The target is a GIY-YIG nuclease family protein from Gammaproteobacteria, and the sequence shown may be one domain of it. Proteins of this family typically cut DNA.

Target sequence: MIVDDQFQSRVQKSIKLLMERDPVIIQYDDINDLSLNSNINDERIKNEVVKGANIYALWVRGKSCSEWTPMYVGQRTESKIIERIKQHLFKKPKQTQSKLSKVENVVSKGSSIGITTIHVSPDPLRLSIEDQIIYQNTPTGKVLPWNNKSRNKPLVRT

The binder is a 65-residue miniprotein: two helices joined by a loop.

Starting sequence: SIEEEIARLLPKLFGYVAQYDAYAAKNPYVDDEADPYLRDINAKARVVFQRIMQLYAELEALRNQ

Here is the predicted structure of the unmutated complex.
Amino acid sequence: MIVDDQFQSRVQKSIKLLMERDPVIIQYDDINDLSLNSNINDERIKNEVVKGANIYALWVRGKSCSEWTPMYVGQRTESKIIERIKQHLFKKPKQTQSKLSKVENVVSKGSSIGITTIHVSPDPLRLSIEDQIIYQNTPTGKVLPWNNKSRNKPLVRT
Amino acid sequence: SIEEEIARLLPKLFGYVAQYDAYAAKNPYVDDEADPYLRDINAKARVVFQRIMQLYAELEALRNQ
Repeated sequence: MIVDDQFQSRVQKSIKLLMERDPVIIQYDDINDLSLNSNINDERIKNEVVKGANIYALWVRGKSCSEWTPMYVGQRTESKIIERIKQHLFKKPKQTQSKLSKVENVVSKGSSIGITTIHVSPDPLRLSIEDQIIYQNTPTGKVLPWNNKSRNKPLVRT
Repeated sequence: SIEEEIARLLPKLFGYVAQYDAYAAKNPYVDDEADPYLRDINAKARVVFQRIMQLYAELEALRNQ
């Protein structure tokens, strides 16, 4: 079997592309009910943010700040990623866990929400690359405060 | 060889991802960062992925001699 000589380079390039390019801003016209803002972002999310994507990052920029802070990295297959992003940003089913409450909090304070995405190939690498980004950033004091830090700790069972 | 070990490990990594995806498809409301089954699969996949990355680094070092 032929081994891909550029594998490590592609992994590092993918991480850099996700974490270093300028986020695309999500528009919130109604900060009191975020569910009302989905439609004004539909074309942007469909065509510019998530085309072919299977890994995404959520970013926050404070009202008076010029710099974006990465808050969360997630993954879904290409067919599922738009629905998941919308669950974080606008509205989710009651039983679904998302970052919606955290997004509501920062938007209510006048902060901007941004998104970056990447496509990794083959698709199964999306889990490993997402995990690598989180692993590299959460234990070292890097940002990503919305990722669950217990993900990197041993499971505790009764 | 290094290349042969990488070639053996890649299907193992992708097998763990297939297990993850099968479970997630059957359990669409689980929190994938907190669910013990998905966390266990991720931990196993991480070990394999880190080994693959280490082997690529060794291969690159040999090429730079």

The site combines a greasy patch, formed by the target's Val3, Phe7, Val11, Pro124 and Leu127, with a charged, polar rim that includes Arg76, Lys99, Arg126, Asp131 and Arg151. Both binder helices lie on the patch, while the loop reaches the rim. Every structure and every verdict on binding here is a computer prediction; none comes from a laboratory assay. Each step mutates the parent sequence, meaning the best design so far.

Problem: In the starting sequence, Tyr20 on helix 1 packs on the target's Leu127, loop Tyr29 touches Gln95 and Thr96, and Tyr56 on helix 2 covers Val3, Asp4 and Phe7. Are tyrosine 20 to arginine, tyrosine 29 to isoleucine and tyrosine 56 to leucine, made together, likely to be harmful to binding?

Solution: Yes, likely very harmful, so the parent sequence stays. The model finds no reliable placement for the variant, leaving no new contacts to read. Three aromatic rings disappear at once, along with hydrogen bonds from Tyr29 to Gln95 and from Tyr56 to the backbone of Asp4. That combined loss may be the reason, but the mutations can't be separated.

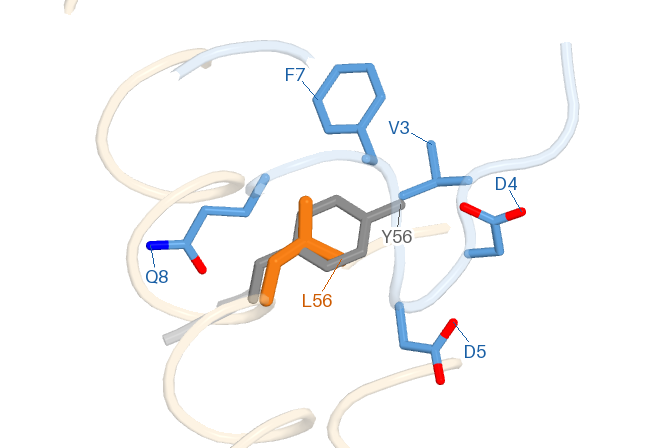
Tyrosine 56 to leucine, with the old side chain in gray, the new one in orange and target residues Val3, Asp4, Asp5, Phe7 and Gln8 in blue. Only one of the repeated predictions is pictured each time, with dashes for its possible hydrogen bonds; a bond that most other predictions lack is treated as absent in the text.

Problem: Identify the impact of glutamate 3 to aspartate, aspartate 21 to leucine and glutamate 33 to lysine on the predicted binding strength of this binder.

Solution: Predicted binding strength falls sharply, and the parent sequence is kept. Glu3 packs on the target's Val3, Asp21 pairs with Arg126, and loop Glu33 forms salt bridges with Lys99 and Arg151. No dependable pose emerges for the variant. A likely factor is charge: Lys33 would bring a positive group to a positive part of the target, and Leu21 can't pair with Arg126.

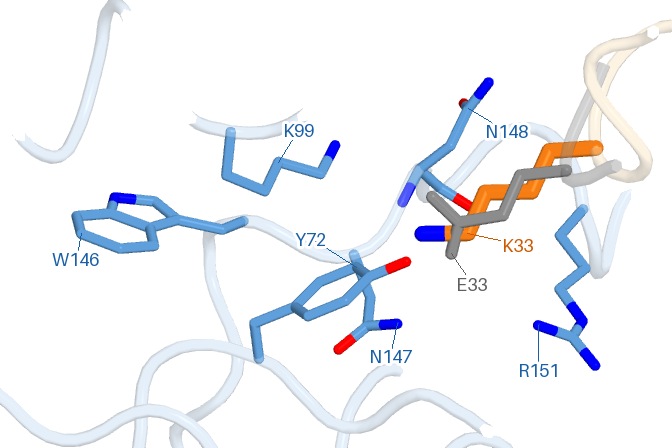
Glutamate 33 to lysine, laid onto the earlier design's pose, near target residues Tyr72, Lys99, Asn147, Asn148 and Arg151.

Problem: Are isoleucine 6 to leucine, aspartate 31 to threonine and isoleucine 52 to tryptophan expected to increase the affinity of the binder for the target?

Solution: No; a large decrease is predicted, and the parent sequence carries on. Leu6 only grazes the target's Val3, where Ile6 packed firmly. Thr31 skims Arg84 and Gln97. Trp52 keeps Phe7 and adds Val3, yet neighboring Glu3 loses Val3 and Asp32 loses its salt bridge with Arg76. Perhaps the bulky tryptophan displaces more than it adds, though the step doesn't isolate it.

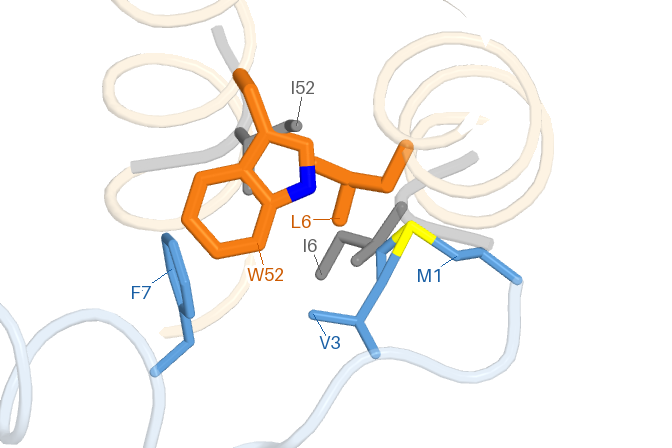
Isoleucine 52 to tryptophan and isoleucine 6 to leucine, beside target residues Met1, Val3 and Phe7.

Problem: Is the variant with tyrosine 20 to leucine, aspartate 32 to glutamate and arginine 39 to glutamine a poorer binder of the target than the parent sequence?

Solution: Yes, a much poorer binder by prediction, so none of the three is kept. Leu20 still packs on the target's Leu127, and Glu32 still pairs with Arg76. The visible loss is on helix 2: Arg39 bonded to the backbone of Ser150 and Lys153 and packed on Leu155, while Gln39 keeps only a hydrogen bond to Ser150. These contacts don't fully explain so large a drop.

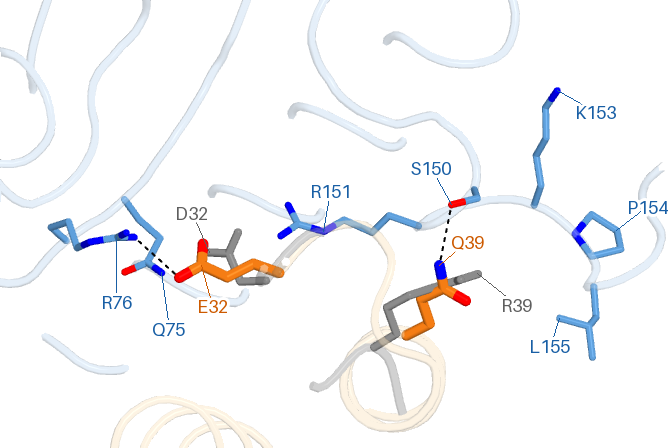
Arginine 39 to glutamine and aspartate 32 to glutamate, near target residues Arg76, Ser150, Lys153 and Leu155.

Problem: Are isoleucine 6 to threonine, isoleucine 52 to methionine and tyrosine 56 to histidine likely to be harmful to binding?

Solution: No, likely neutral; the parent sequence remains in place. Thr6 loses the target's Val3, but Met52 moves onto it from Phe7. His56 gives up Phe7 too, yet still packs on Val3 and Asp4, gains Asp5 and keeps the hydrogen bond to the backbone of Asp4. The new contacts may roughly offset the lost ones.

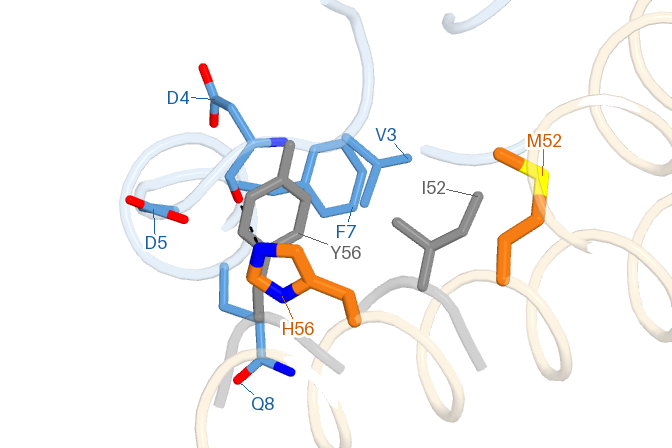
Tyrosine 56 to histidine and isoleucine 52 to methionine, around target residues Val3, Asp4, Asp5 and Phe7.

Problem: Identify the impact of glutamate 3 to leucine, glutamate 33 to valine and phenylalanine 49 to alanine on predicted binding strength.

Solution: Predicted binding strength drops a great deal, and the parent sequence stands. Phe49 on helix 2 fills a pocket between the target's Phe7, Val11, Ser128 and Gln132, and Glu33 holds Lys99 and Arg151. The variant has no trustworthy pose. Alanine is too small to replace the ring and valine can't form salt bridges, so either loss could contribute.

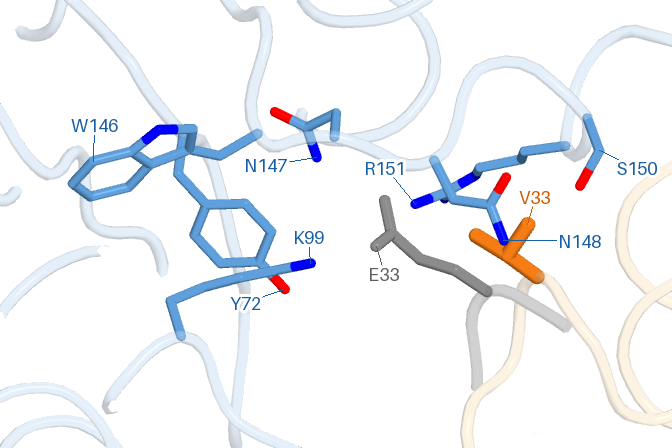
Glutamate 33 to valine, laid onto the earlier design's pose, near target residues Lys99, Asn147, Asn148 and Arg151.

Problem: Are glutamate 33 to methionine, arginine 46 to glycine and glutamine 50 to valine expected to increase the affinity of the binder for the target?

Solution: No; a large decrease is predicted, leaving the parent sequence unchanged. Met33 packs on the target's Arg76 instead of pairing with Lys99 and Arg151. Gly46 has no side chain to bridge Asp131, and Val50 loses the hydrogen bond to Gln132. The binder also shifts, moving Phe14 off Pro124 and Tyr20 off Leu127. Lost polar pairing is a plausible cause, shared among the three.

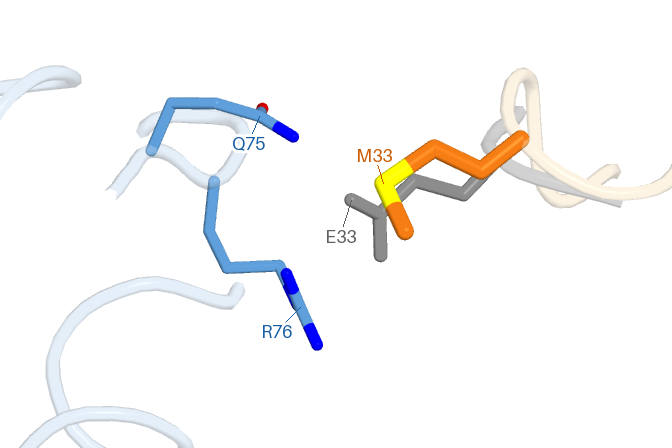
Glutamate 33 to methionine, with the old binder laid onto the new pose, near target residues Gln75 and Arg76.

Problem: Leu10 and Ala25 on helix 1 make no steady contact with the target, and loop Ala34 only brushes Asn148. Is the variant with leucine 10 to phenylalanine, alanine 25 to glutamate and alanine 34 to glutamate a poorer binder than the parent sequence?

Solution: No, it is predicted to be a better binder, and all three mutations enter the new parent sequence. Phe10 now packs on the target's Phe7, and Glu25 forms a salt bridge with Lys80. Glu34 still only brushes Asn148. Backbone hydrogen bonds also appear from Pro28 to Gln87 and from Val30 to Arg84. The added aromatic and charged contacts probably help, but their shares are unknown.

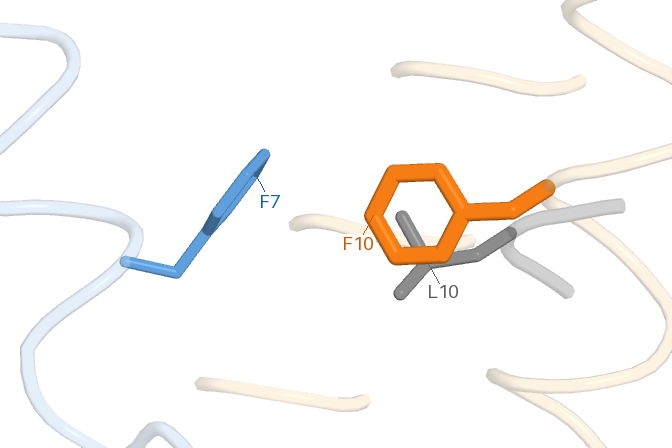
Leucine 10 to phenylalanine, beside target residue Phe7.

Problem: Are glutamate 25 to glutamine, arginine 39 to serine and alanine 45 to phenylalanine likely to be harmful to binding?

Solution: Yes, likely harmful, so the parent sequence holds. Gln25 has no charge with which to pair with the target's Lys80. Ser39 loses only a faint touch on Ser150. Phe45 does find Pro124 and Leu125, but the binder shifts and Phe14 leaves Pro122 and Pro124. The large new ring may crowd a surface that was already well filled.

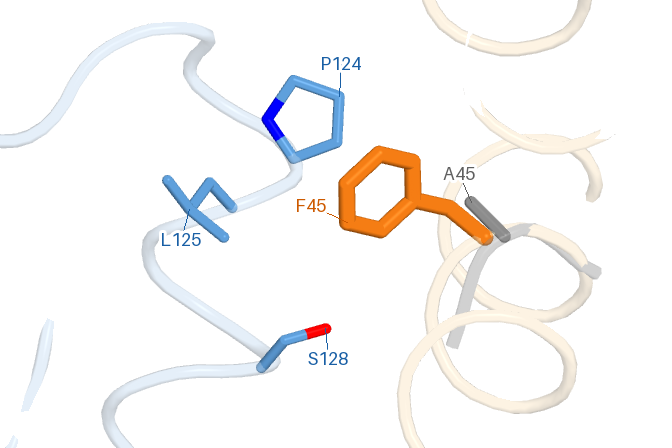
Alanine 45 to phenylalanine, with the old binder laid onto the new pose, near target residues Pro124, Leu125 and Ser128.

Problem: Identify the impact of glutamine 19 to glutamate, glutamate 33 to phenylalanine and methionine 53 to leucine on predicted binding strength.

Solution: Predicted binding strength is about unchanged, and the parent sequence is retained. Residue 19 touches nothing before or after. Phe33 trades the salt bridge with the target's Arg151 and the bonds to Asn147 and Asn148 for packing on Tyr72, Glu130, Ile134 and Ser150. Leu53 only grazes Phe7 and Gln8, where Met53 packed. Phe33's broad new packing may compensate for the lost polar contacts.

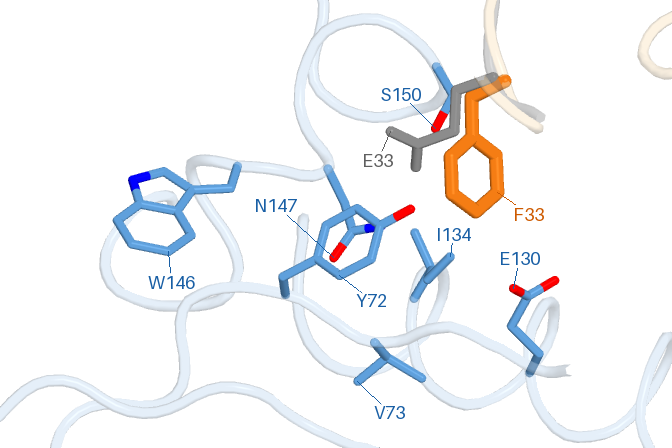
Glutamate 33 to phenylalanine, among target residues Tyr72, Glu130, Ile134, Asn147 and Ser150.

Problem: Are glutamate 3 to lysine, methionine 53 to leucine and arginine 63 to glutamate expected to increase the affinity of the binder for the target?

Solution: No; no real change is expected, and the parent sequence continues. Lys3 gains packing on the target's Val3. Leu53 keeps Phe7 but drops Gln8 and Val11. Glu63, now negative, can't pair with Asp5 as Arg63 did. The gain at one end may balance the losses at the other.

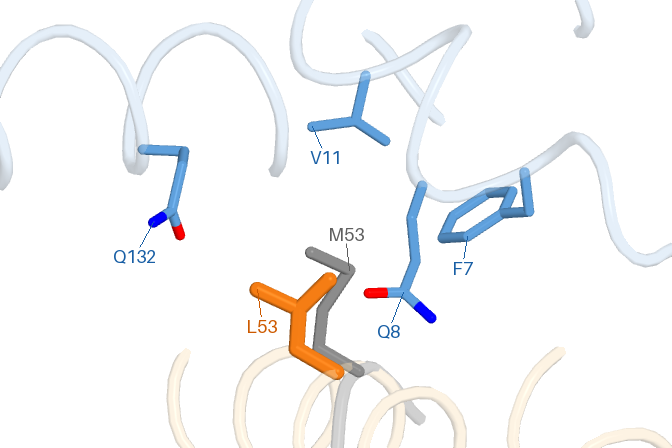
Methionine 53 to leucine, near target residues Phe7, Gln8, Val11 and Gln132.

Problem: Is the variant with tyrosine 20 to lysine, proline 28 to arginine and tyrosine 29 to phenylalanine a poorer binder than the parent sequence?

Solution: Yes, a far poorer binder by prediction; the parent sequence is untouched. Lys20 barely reaches the target's Leu127 and loses Tyr20's hydrogen bond to Gln75. Arg28 loses the backbone hydrogen bonds to Arg84 and Gln87, and Phe29 moves to Gln95. Elsewhere, Glu25 lets go of Lys80. The loop's weakened hold may matter most, but the contacts can't prove it.

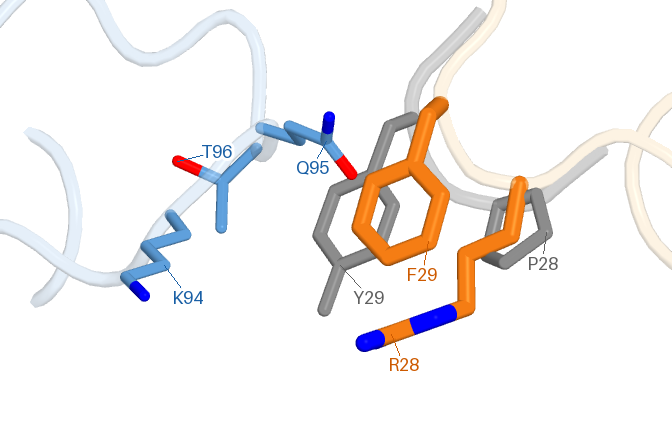
Tyrosine 29 to phenylalanine and proline 28 to arginine, with the old binder laid onto the new pose, near target residues Lys94, Gln95 and Thr96.

Problem: Are arginine 39 to glutamine, asparagine 42 to lysine and methionine 53 to glutamine, all on helix 2, likely to be harmful to binding?

Solution: No, likely beneficial, and all three join the parent sequence. Lys42 forms a salt bridge with the target's Glu130 and packs on Leu127 and Asp131, where Asn42 made only slight contact. Gln53 gives up Phe7 and Val11 but hydrogen-bonds to Gln8 and Gln132. Residue 39 touches little either way. Better-matched charge and polarity probably contribute, without showing which mutation matters most.

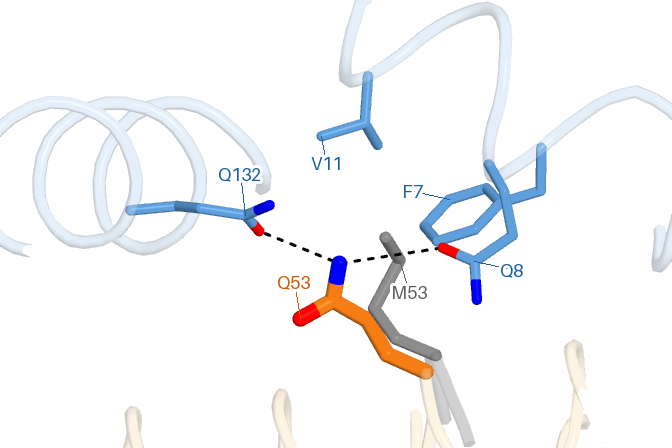
Methionine 53 to glutamine, near target residues Phe7, Gln8, Val11 and Gln132.

Problem: Identify the impact of aspartate 21 to glutamate, tyrosine 29 to aspartate and glutamate 34 to methionine on predicted binding strength.

Solution: Predicted binding strength decreases, so the parent sequence is unchanged. Glu21 keeps the salt bridge with the target's Arg126, and Met34 gains packing on Gln97. Asp29, however, only skims Gln95 and Thr96, where Tyr29 packed on Gln87. The loop's backbone bonds to Gln87 and Arg84 vanish, as does Asp32's salt bridge with Arg76. Losing the tyrosine ring may loosen the loop.

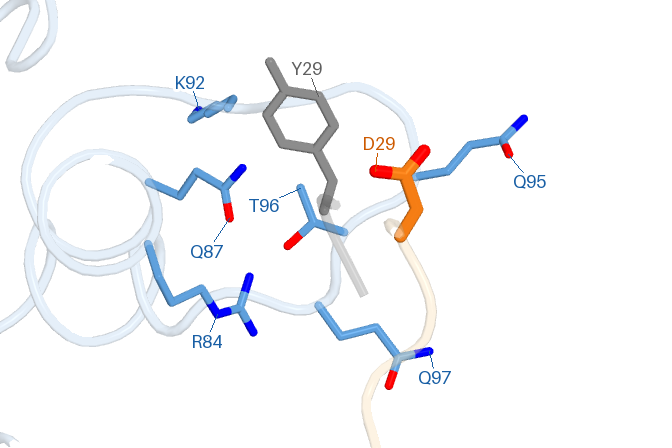
Tyrosine 29 to aspartate, near target residues Arg84, Gln87, Gln95, Thr96 and Gln97.

Problem: Are phenylalanine 10 to leucine, glutamate 33 to histidine and glutamate 34 to alanine expected to increase the affinity of the binder for the target?

Solution: No; a decrease is expected, and the parent sequence persists. Leu10 packs on the target's Ile2 rather than Met1 and Phe7, while Phe14 loses Met1 and Pro122. His33 keeps its hydrogen bonds to Tyr72 and Asn147 and adds Ser150, but the salt bridge with Lys99 is gone. Ala34 gains Lys149. The smaller side chain at 10 and the lost charge at 33 are both plausible causes.

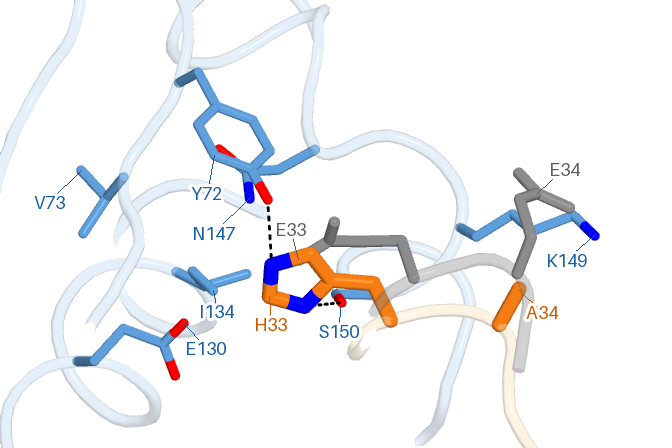
Glutamate 33 to histidine and glutamate 34 to alanine, near target residues Tyr72, Glu130, Asn147, Lys149 and Ser150.

Problem: Is the variant with glutamate 3 to glutamine, aspartate 21 to glycine and arginine 46 to lysine a poorer binder than the parent sequence?

Solution: Yes, a poorer binder by prediction, so these mutations are dropped. Gln3 packs on the target's Val3 a little better. Gly21 loses the salt bridge with Arg126, though it also escapes the nearby like charge of Asp123. Lys46 still packs on Asp131 but no longer forms the salt bridge, and Glu25 releases Lys80. Weaker charge pairing is the likeliest common thread.

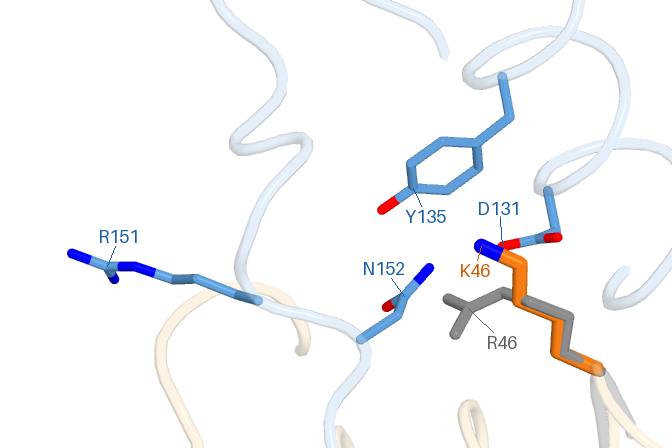
Arginine 46 to lysine, near target residues Asp131, Tyr135, Arg151 and Asn152.

The overall best is therefore the parent sequence carrying phenylalanine 10, glutamate 25, glutamate 34, glutamine 39, lysine 42 and glutamine 53. It is predicted to bind far better than the starting design.

Final sequence: SIEEEIARLFPKLFGYVAQYDAYAEKNPYVDDEEDPYLQDIKAKARVVFQRIQQLYAELEALRNQ

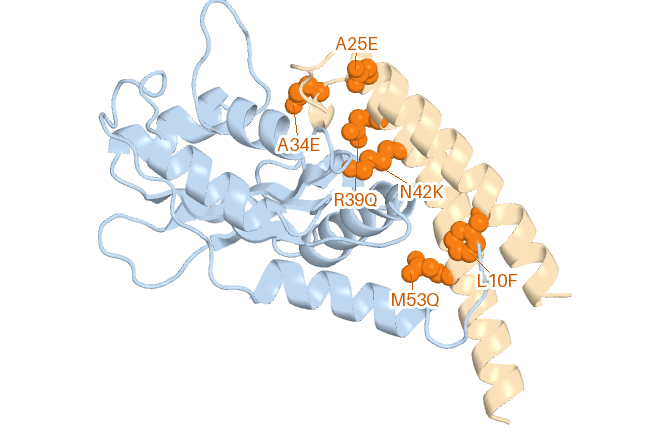
The whole final complex, with the target in pale blue, the binder in pale orange and the side chains that differ from the start as orange spheres.

What does this target want from a binder? The predictions favor aromatic side chains against its greasy patch: Phe10 and Phe49 on the target's Phe7, Phe14 on Pro122 and Pro124, and Tyr20 on Leu127. Every replacement tried at Tyr20 came with a large predicted loss, always alongside other mutations. Tyr56 is more forgiving, since histidine appeared in a neutral step.

Around the rim, they favor opposite charges: Asp21 for the target's Arg126, Glu25 for Lys80, Asp32 for Arg76, Lys42 for Glu130 and Arg46 for Asp131. Glu33 suits Lys99, and lysine, valine, methionine and histidine there all came with losses, although phenylalanine was tolerated in one combination. Position 53 accepts leucine, while glutamine belongs to the best design. In the loop, keeping Pro28 and Tyr29 looks wise.

The things to avoid are small or flexible replacements at the anchoring positions, like charges facing the rim, and added bulk where the fit is already close, as at positions 45 and 52. Arg63 looks less critical, since its loss came in a neutral step. Because the mutations were always made in threes, each of these lessons is a lead to test, one mutation at a time.